Scientist: The target is primosomal replication protein N from Gammaproteobacteria. Its site spans strands, loops and a short helical stretch, and the binder is an 83-residue minibinder.

Target sequence: MQNHCVLTGQVVAIEPVRITPAGVPRQRIWLEHRSRQQQAGQPRAVEARIALILVGQQRIEAAARIREGSQVQASGFIARSGHRGEAQDRLELHIEQLDHLD

Starting binder: MFEKLKELFKSINKKNLAKIFDYAYEFNFGEISTEEFIEKLKEVGLPPEDQKEVVELQRKMAKEFDYDKIKRELEKLRKELGV

In silico complex, binder last:
């Protein structure tokens, strides 16, 4: 089954590193995407905000120079948030690769 | 630690074993709490001492290894047990 997403945008928030109940470090970073896309032959301004999830010390350290305002390319897989019991499912991007563009 | 985890999982039927691996990934990834993980281990028939030991082994692995290593070893174990 395929699940690979690539998105560019600006980091608008960086949450502190937290330790999962199993003892694994995890960090959530917020990305805001803005672009113009074609929808049914018409241009459309698109804005999206999505959480980027970094799991493991090595991945978190590799992203350490990213700050609020950084332009990034994020890639990985999409999954719903498992920590909310709400009817609304929030999608998160679980990071395989996070590149600083600027 | 991985050998002990293999020993604990080896006695579990394959249907329940597949569920345990799914719960183990969720626990390590931070998707479920310790209490939720223990309840899932109880549901698949692990006795209380084994439930406790699985939790402690997962935490020891996280203390000694990066998540990418833990993930690889769990995938290897899953394959070895035919799940």
């Amino acid at each position: 089954m395929q699940n690979h997403c690539v998105l560019t945008g600006q980091v608008v928030a960086i949450e502190p590193v937290r330790i999962t109940p199993a003892g694994v470090p995890r960090q959530r970073i917020w990305l805001e995407h803005r672009s113009r896309q074609q929808q049914a032959g018409q241009p459309r301004a698109v804005e999206a905000r999505i959480a980027l999830i970094l799991v493991g010390q090595q991945r978190i350290e590799a992203a350490a120079r990213i700050r609020e305002g950084s332009q990034v390319q994020a890639s990985g897989f999409i999954a719903r948030s498992g920590h909310r019991g709400e009817a609304q499912d929030r999608l998160e991007l679980h990071i395989e690769q996070l590149d600083h563009l600027d | 630690m991985f050998e002990k985890l293999k020993e604990l999982f080896k006695s579990i039927n394959k249907k329940n074993l597949a569920k345990i691996f799914d719960y183990a990934y969720e626990f390590n990834f931070g998707e479920i709490s310790t209490e939720e993980f223990i309840e899932k281990l109880k549901e698949v028939g692990l006795p209380p001492e084994d439930q406790k030991e699985v939790v402690e082994l997962q935490r020891k692995m996280a203390k000694e290894f990066d998540y990418d290593k833990i993930k690889r070893e769990l995938e290897k174990l899953r394959k070895e047990l035919g799940v």

How do they meet?

Colleague: All structures and outcomes here are computed predictions, not measurements. In the binder's second helix, F27 and N28 meet the target's T20 to A22 stretch, and F29 rests on target V55. In the fourth helix, binder R59 and A62 cover target P21 to G23. Binder loop residues E31 and D66 reach target H83 and G56 to Q58, respectively. In the fifth helix, binder Y67 lies against target V55, and binder D68 pairs with target R59.

Scientist: What happens in the binder with F to S at position 29 and G to L at position 30?

Colleague: The modelled interaction gets much weaker, and no reliable pose emerges. Serine offers little of the nonpolar surface that met target V55, while leucine may crowd target T20, P21 and R26, which glycine only grazed.

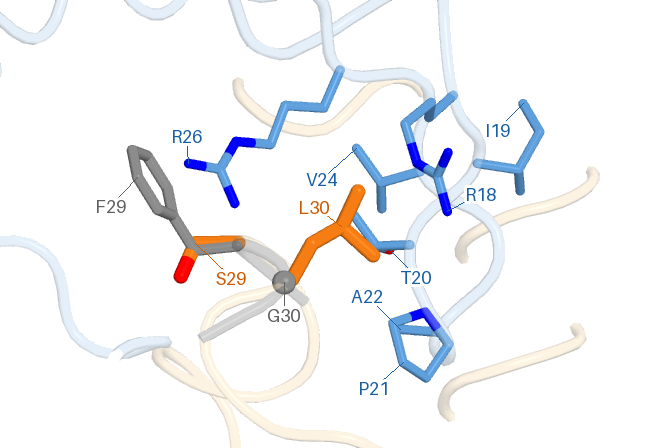
Replacements F to S at position 29 and G to L at position 30 are overlaid on the earlier pose near target T20, P21 and R26, with old side chains gray, new ones orange and target residues blue. Dashes in these pictures mark polar contacts in a single prediction; the text follows the consensus of the predictions, so the two can differ.

Scientist: How about F to N at position 29, Q to Y at position 58 and Y to Q at position 67?

Colleague: This design has a far weaker modelled interaction and no dependable placement. Both rings that lay against target V55 become polar amides, probably poor partners for valine. Binder Q58 only brushed target A22.

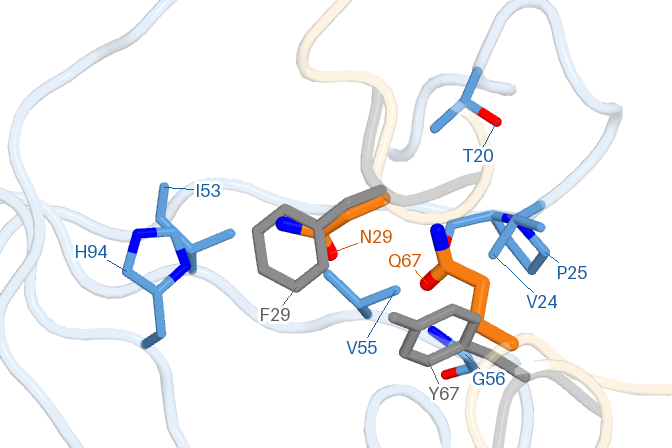
F to N at position 29 and Y to Q at position 67 are overlaid on the earlier pose near target V24 and V55.

Scientist: And Y to F at position 67 with I to F at position 70?

Colleague: The modelled interaction weakens, leaving the pose uncertain. Binder position 67 keeps a ring but loses its hydroxyl, and position 70, which skimmed target V24, grows bulkier. Either could be responsible.

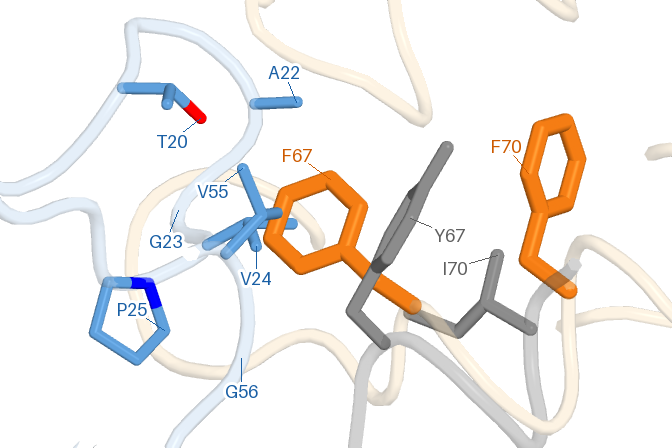
Y to F at position 67 and I to F at position 70 are overlaid on the earlier pose near target V24 and V55.

Scientist: What about I to A at position 32 and D to R at position 68?

Colleague: They weaken the modelled interaction greatly, and the binder's placement is unclear. Binder D68 formed a salt bridge with target R59, so arginine plausibly turns attraction into repulsion. Binder I32 had only glancing contact with target P21 and H83.

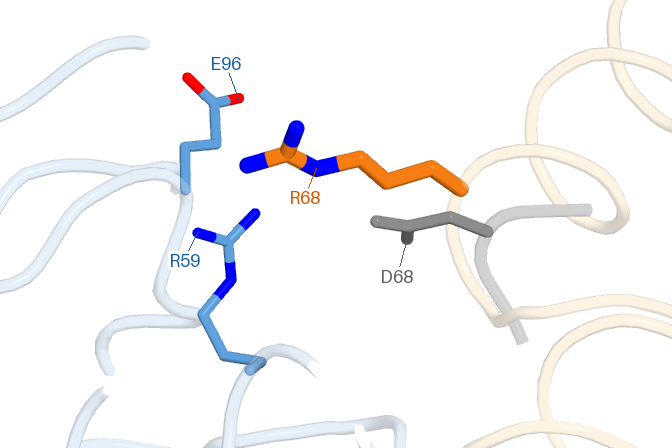
D to R at position 68 appears with target R59 and E96.

Scientist: Take F to K at position 29, Q to V at position 58 and K to R at position 71.

Colleague: The result is a weaker modelled interaction without a trustworthy pose. Lysine's charge probably suits target V55 less than the ring did. The other two positions had little or no steady contact.

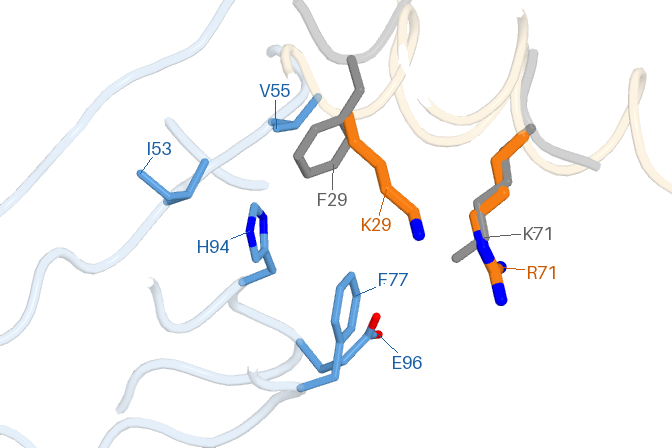
F to K at position 29 and K to R at position 71 are overlaid on the earlier pose near target V55, H94 and E96.

Scientist: What comes of F to I at position 27, F to V at position 29 and D to Q at position 66?

Colleague: A much weaker modelled interaction, with no clear pose. The smaller, branched side chains may not reach target P21, A22 and V55 as the rings did. Glutamine may also disturb binder D66's hydrogen bonds to the backbone of target Q57 and Q58.

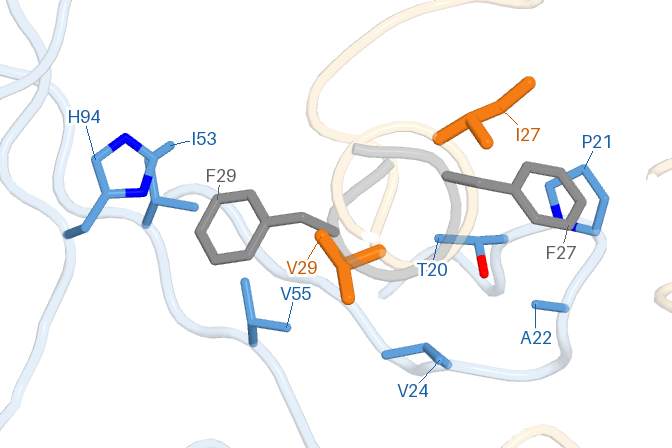
F to V at position 29 and F to I at position 27 appear with target P21, A22 and V55.

Scientist: How about F to L at position 9, F to L at position 29 and R to K at position 78?

Colleague: The modelled interaction gets much stronger. Binder L29 still rests on target V55 and adds a backbone hydrogen bond to target R26. Binder N28 trades contact with target A22 for V24, binder E31 gains target G82, and binder D66 loses target G56. Positions 9 and 78 make no steady contact, so leucine at 29 may let the backbone settle closer, though its effect is not isolated. All three replacements carry forward in the best design so far.

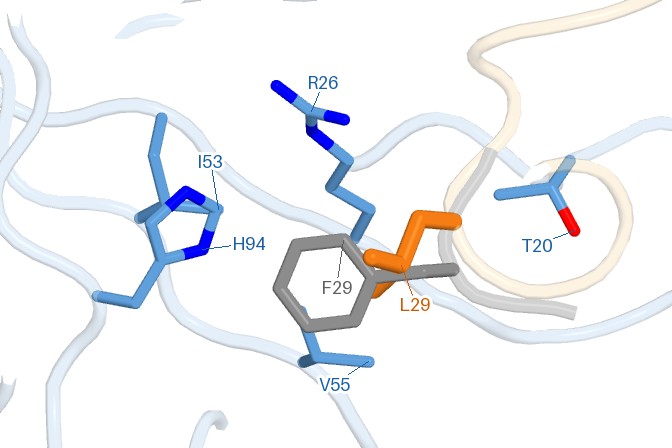
F to L at position 29 appears with target T20, R26 and V55.

Scientist: From there, what about F to V at position 27 and Y to L at position 67?

Colleague: That pair makes the modelled interaction far weaker and the pose unreliable. Binder F27 covered target P21 and A22, while binder Y67 covered target V24 and V55. Smaller aliphatic groups probably cannot match those broad rings.

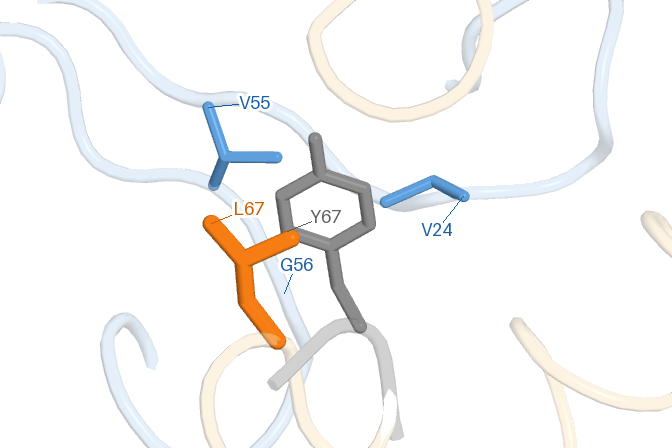
Y to L at position 67 appears with target V24, V55 and G56.

Scientist: And L to Q at position 29, G to Y at position 30 and R to D at position 59?

Colleague: The modelled interaction weakens sharply, with no settled placement. Glutamine brings polarity to the contact with target V55, and tyrosine may crowd target T20 and P21. Aspartate cannot donate the hydrogen bond that binder R59 gave the backbone of target P21.

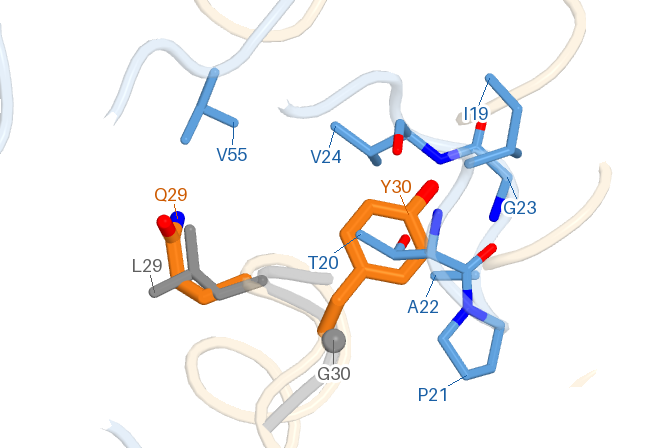
G to Y at position 30 and L to Q at position 29 are overlaid on the earlier pose near target T20, P21 and V55.

Scientist: What do A to I at position 24 and K to Q at position 71 do?

Colleague: They strengthen the modelled interaction, and both carry forward in the best design so far. Neither binder position, in the second and fifth helices respectively, touches the target steadily before or after, so the contacts do not explain the gain.

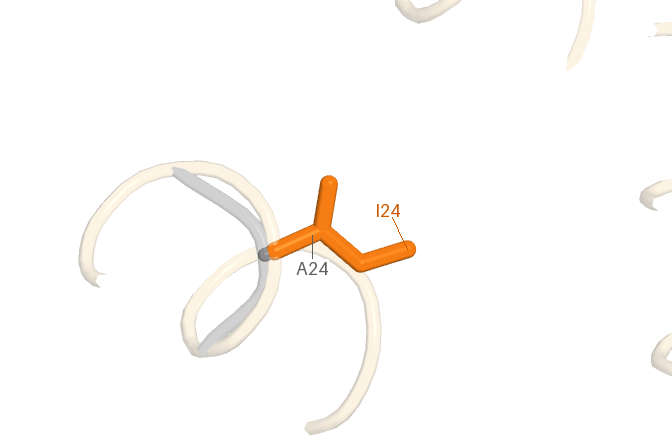
A to I at position 24 appears with no target residue close enough to draw.

Scientist: Consider R to N at position 59 and A to W at position 62.

Colleague: The modelled interaction becomes much weaker, and the pose is unresolved. Asparagine may be too short to reach target P21 and A22 as arginine did. Binder A62 sat against target G23, where tryptophan probably lacks room.

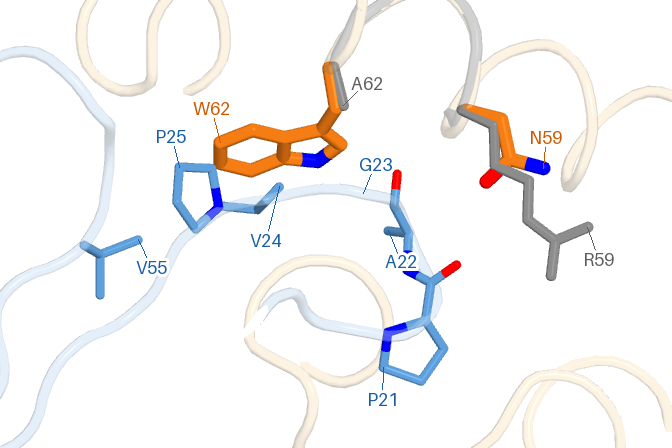
A to W at position 62 and R to N at position 59 are overlaid on the earlier pose near target P21, A22 and G23.

Scientist: What about N to M at position 28 with L to Q at position 29?

Colleague: A far weaker modelled interaction follows, without a credible pose. The original residues made backbone hydrogen bonds to target T20 and R26. New side chains could keep those in principle, but losing leucine's nonpolar contact with target V55 may unseat the segment.

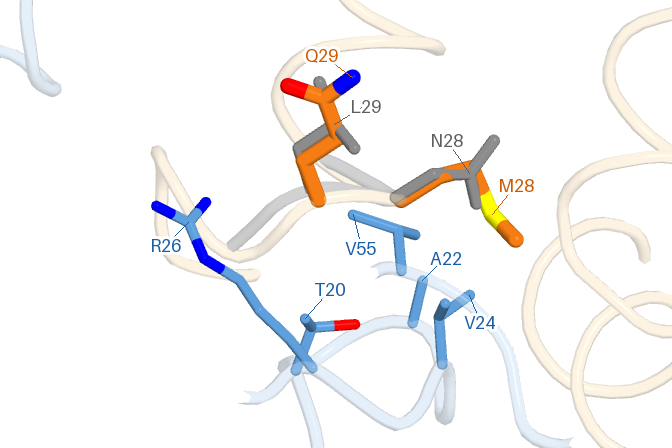
L to Q at position 29 and N to M at position 28 are overlaid on the earlier pose near target T20, R26 and V55.

Scientist: And N to H at position 28 with L to K at position 29?

Colleague: The modelled interaction is much weaker, and the binder sits differently. Binder K29 keeps the backbone bond to target R26 but loses target V55. Binder H28 leans on target P21 instead of bonding to T20. The bond to target R26 alone seems insufficient.

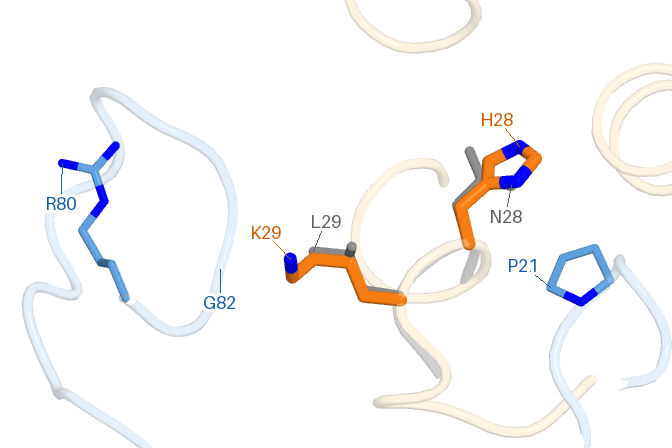
L to K at position 29 and N to H at position 28 appear near target P21, R80 and G82, with the old binder overlaid on the new pose.

Scientist: How do F to Q at position 27 and Y to A at position 67 fare?

Colleague: They leave the modelled interaction far weaker and the placement in doubt. Removing both rings probably strips nonpolar cover from target P21, A22, V24 and V55.

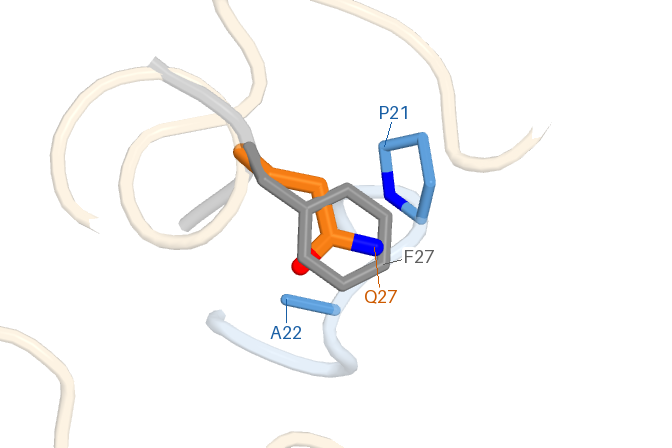
F to Q at position 27 is overlaid on the earlier pose near target P21 and A22.

Scientist: What of F to I at position 27, S to D at position 33 and Y to F at position 67?

Colleague: The modelled interaction weakens greatly, with no firm pose. Isoleucine may fit target P21 less well than a flat ring, and aspartate adds charge where serine grazed that proline. Binder Y67 again loses its hydroxyl, which might matter, though its contacts do not show why.

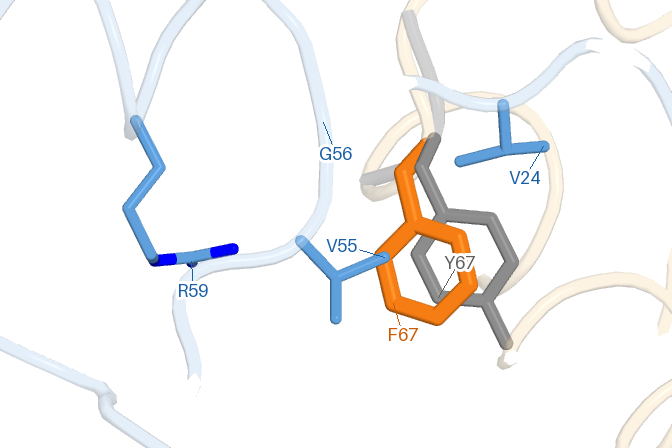
Y to F at position 67 appears with target V24, V55 and R59.

Scientist: Suppose the replacements are R to L at position 59 and D to L at position 66.

Colleague: Then the modelled interaction is much weaker, and no pose is convincing. Leucine side chains cannot form hydrogen bonds, so the likely cost is the links to the target backbone at P21, Q57 and Q58.

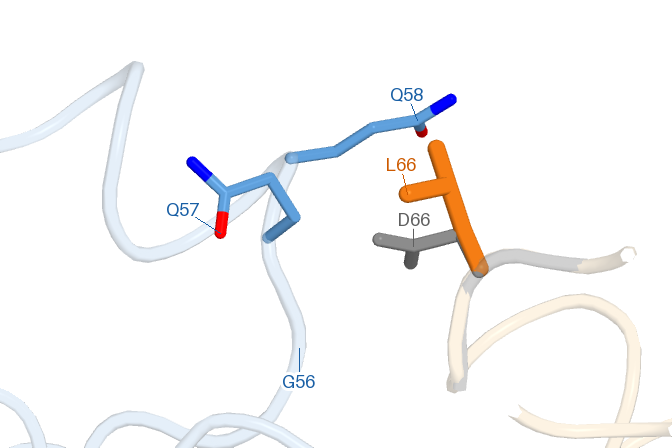
D to L at position 66 is overlaid on the earlier pose near target G56, Q57 and Q58.

Scientist: And N to Q at position 28 with Q to L at position 58?

Colleague: The modelled interaction gets stronger, and both replacements are kept. Binder Q28 retains the backbone bond to target T20 and lies against target A22 and V24, perhaps through its extra length. Binder position 58 still only brushes target A22, but neither replacement can take sole credit. The gain comes despite binder E31 nearing the like charge of target E92.

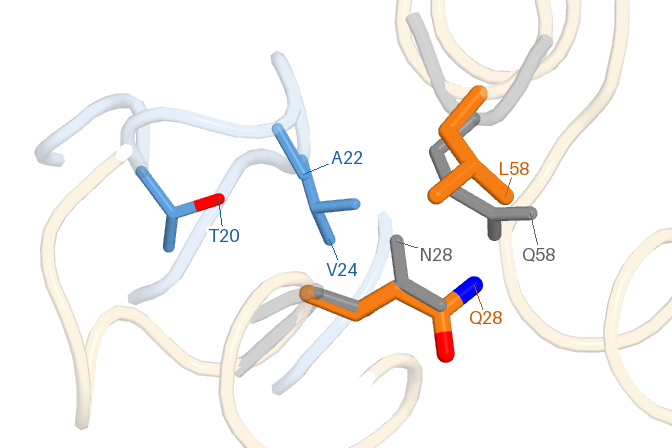
N to Q at position 28 and Q to L at position 58 appear with target T20, A22 and V24.

Scientist: Which design is best overall?

Colleague: That one, with a confidently predicted interface and a much stronger modelled interaction than the start. It carries the new binder residues L9, I24, Q28, L29, L58, Q71 and K78.

Final binder: MFEKLKELLKSINKKNLAKIFDYIYEFQLGEISTEEFIEKLKEVGLPPEDQKEVVELLRKMAKEFDYDKIQRELEKLKKELGV

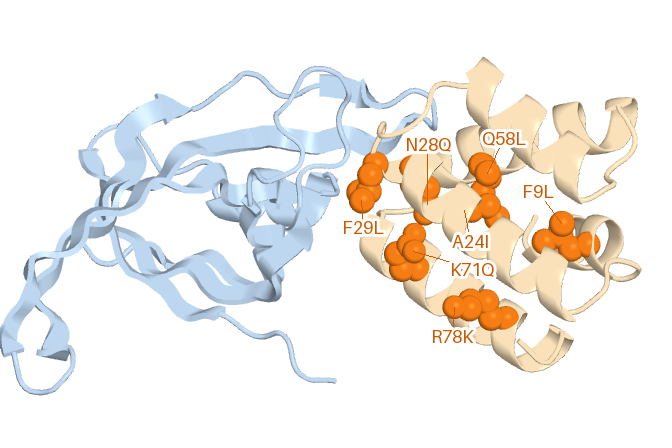
The whole final complex shows the target in pale blue and the binder in pale orange, with side chains that differ from the start as orange spheres.

Scientist: So what does this target want from a binder?

Colleague: The predictions favor nonpolar cover framed by hydrogen bonds, though grouped replacements make each position's role an inference. Binder F27 supplies a ring for target P21 and A22, binder Y67 another for target V24 and V55, and binder L29 an aliphatic partner for target V55. Binder Q28 adds reach toward target A22 and V24, while positions 28 and 29 make backbone bonds to target T20 and R26.

Around that core, the favored binder has a long hydrogen bond donor at 59, a short acceptor at 66, and small residues at 30 and 62. Its acidic D68 and E36 form salt bridges with target R59 and R84, respectively. The predictions argue against polar or charged side chains at binder position 29, giving up F27 or Y67, bulk at 30 or 62, losing the hydrogen bonds at 59 and 66, and a positive charge at 68.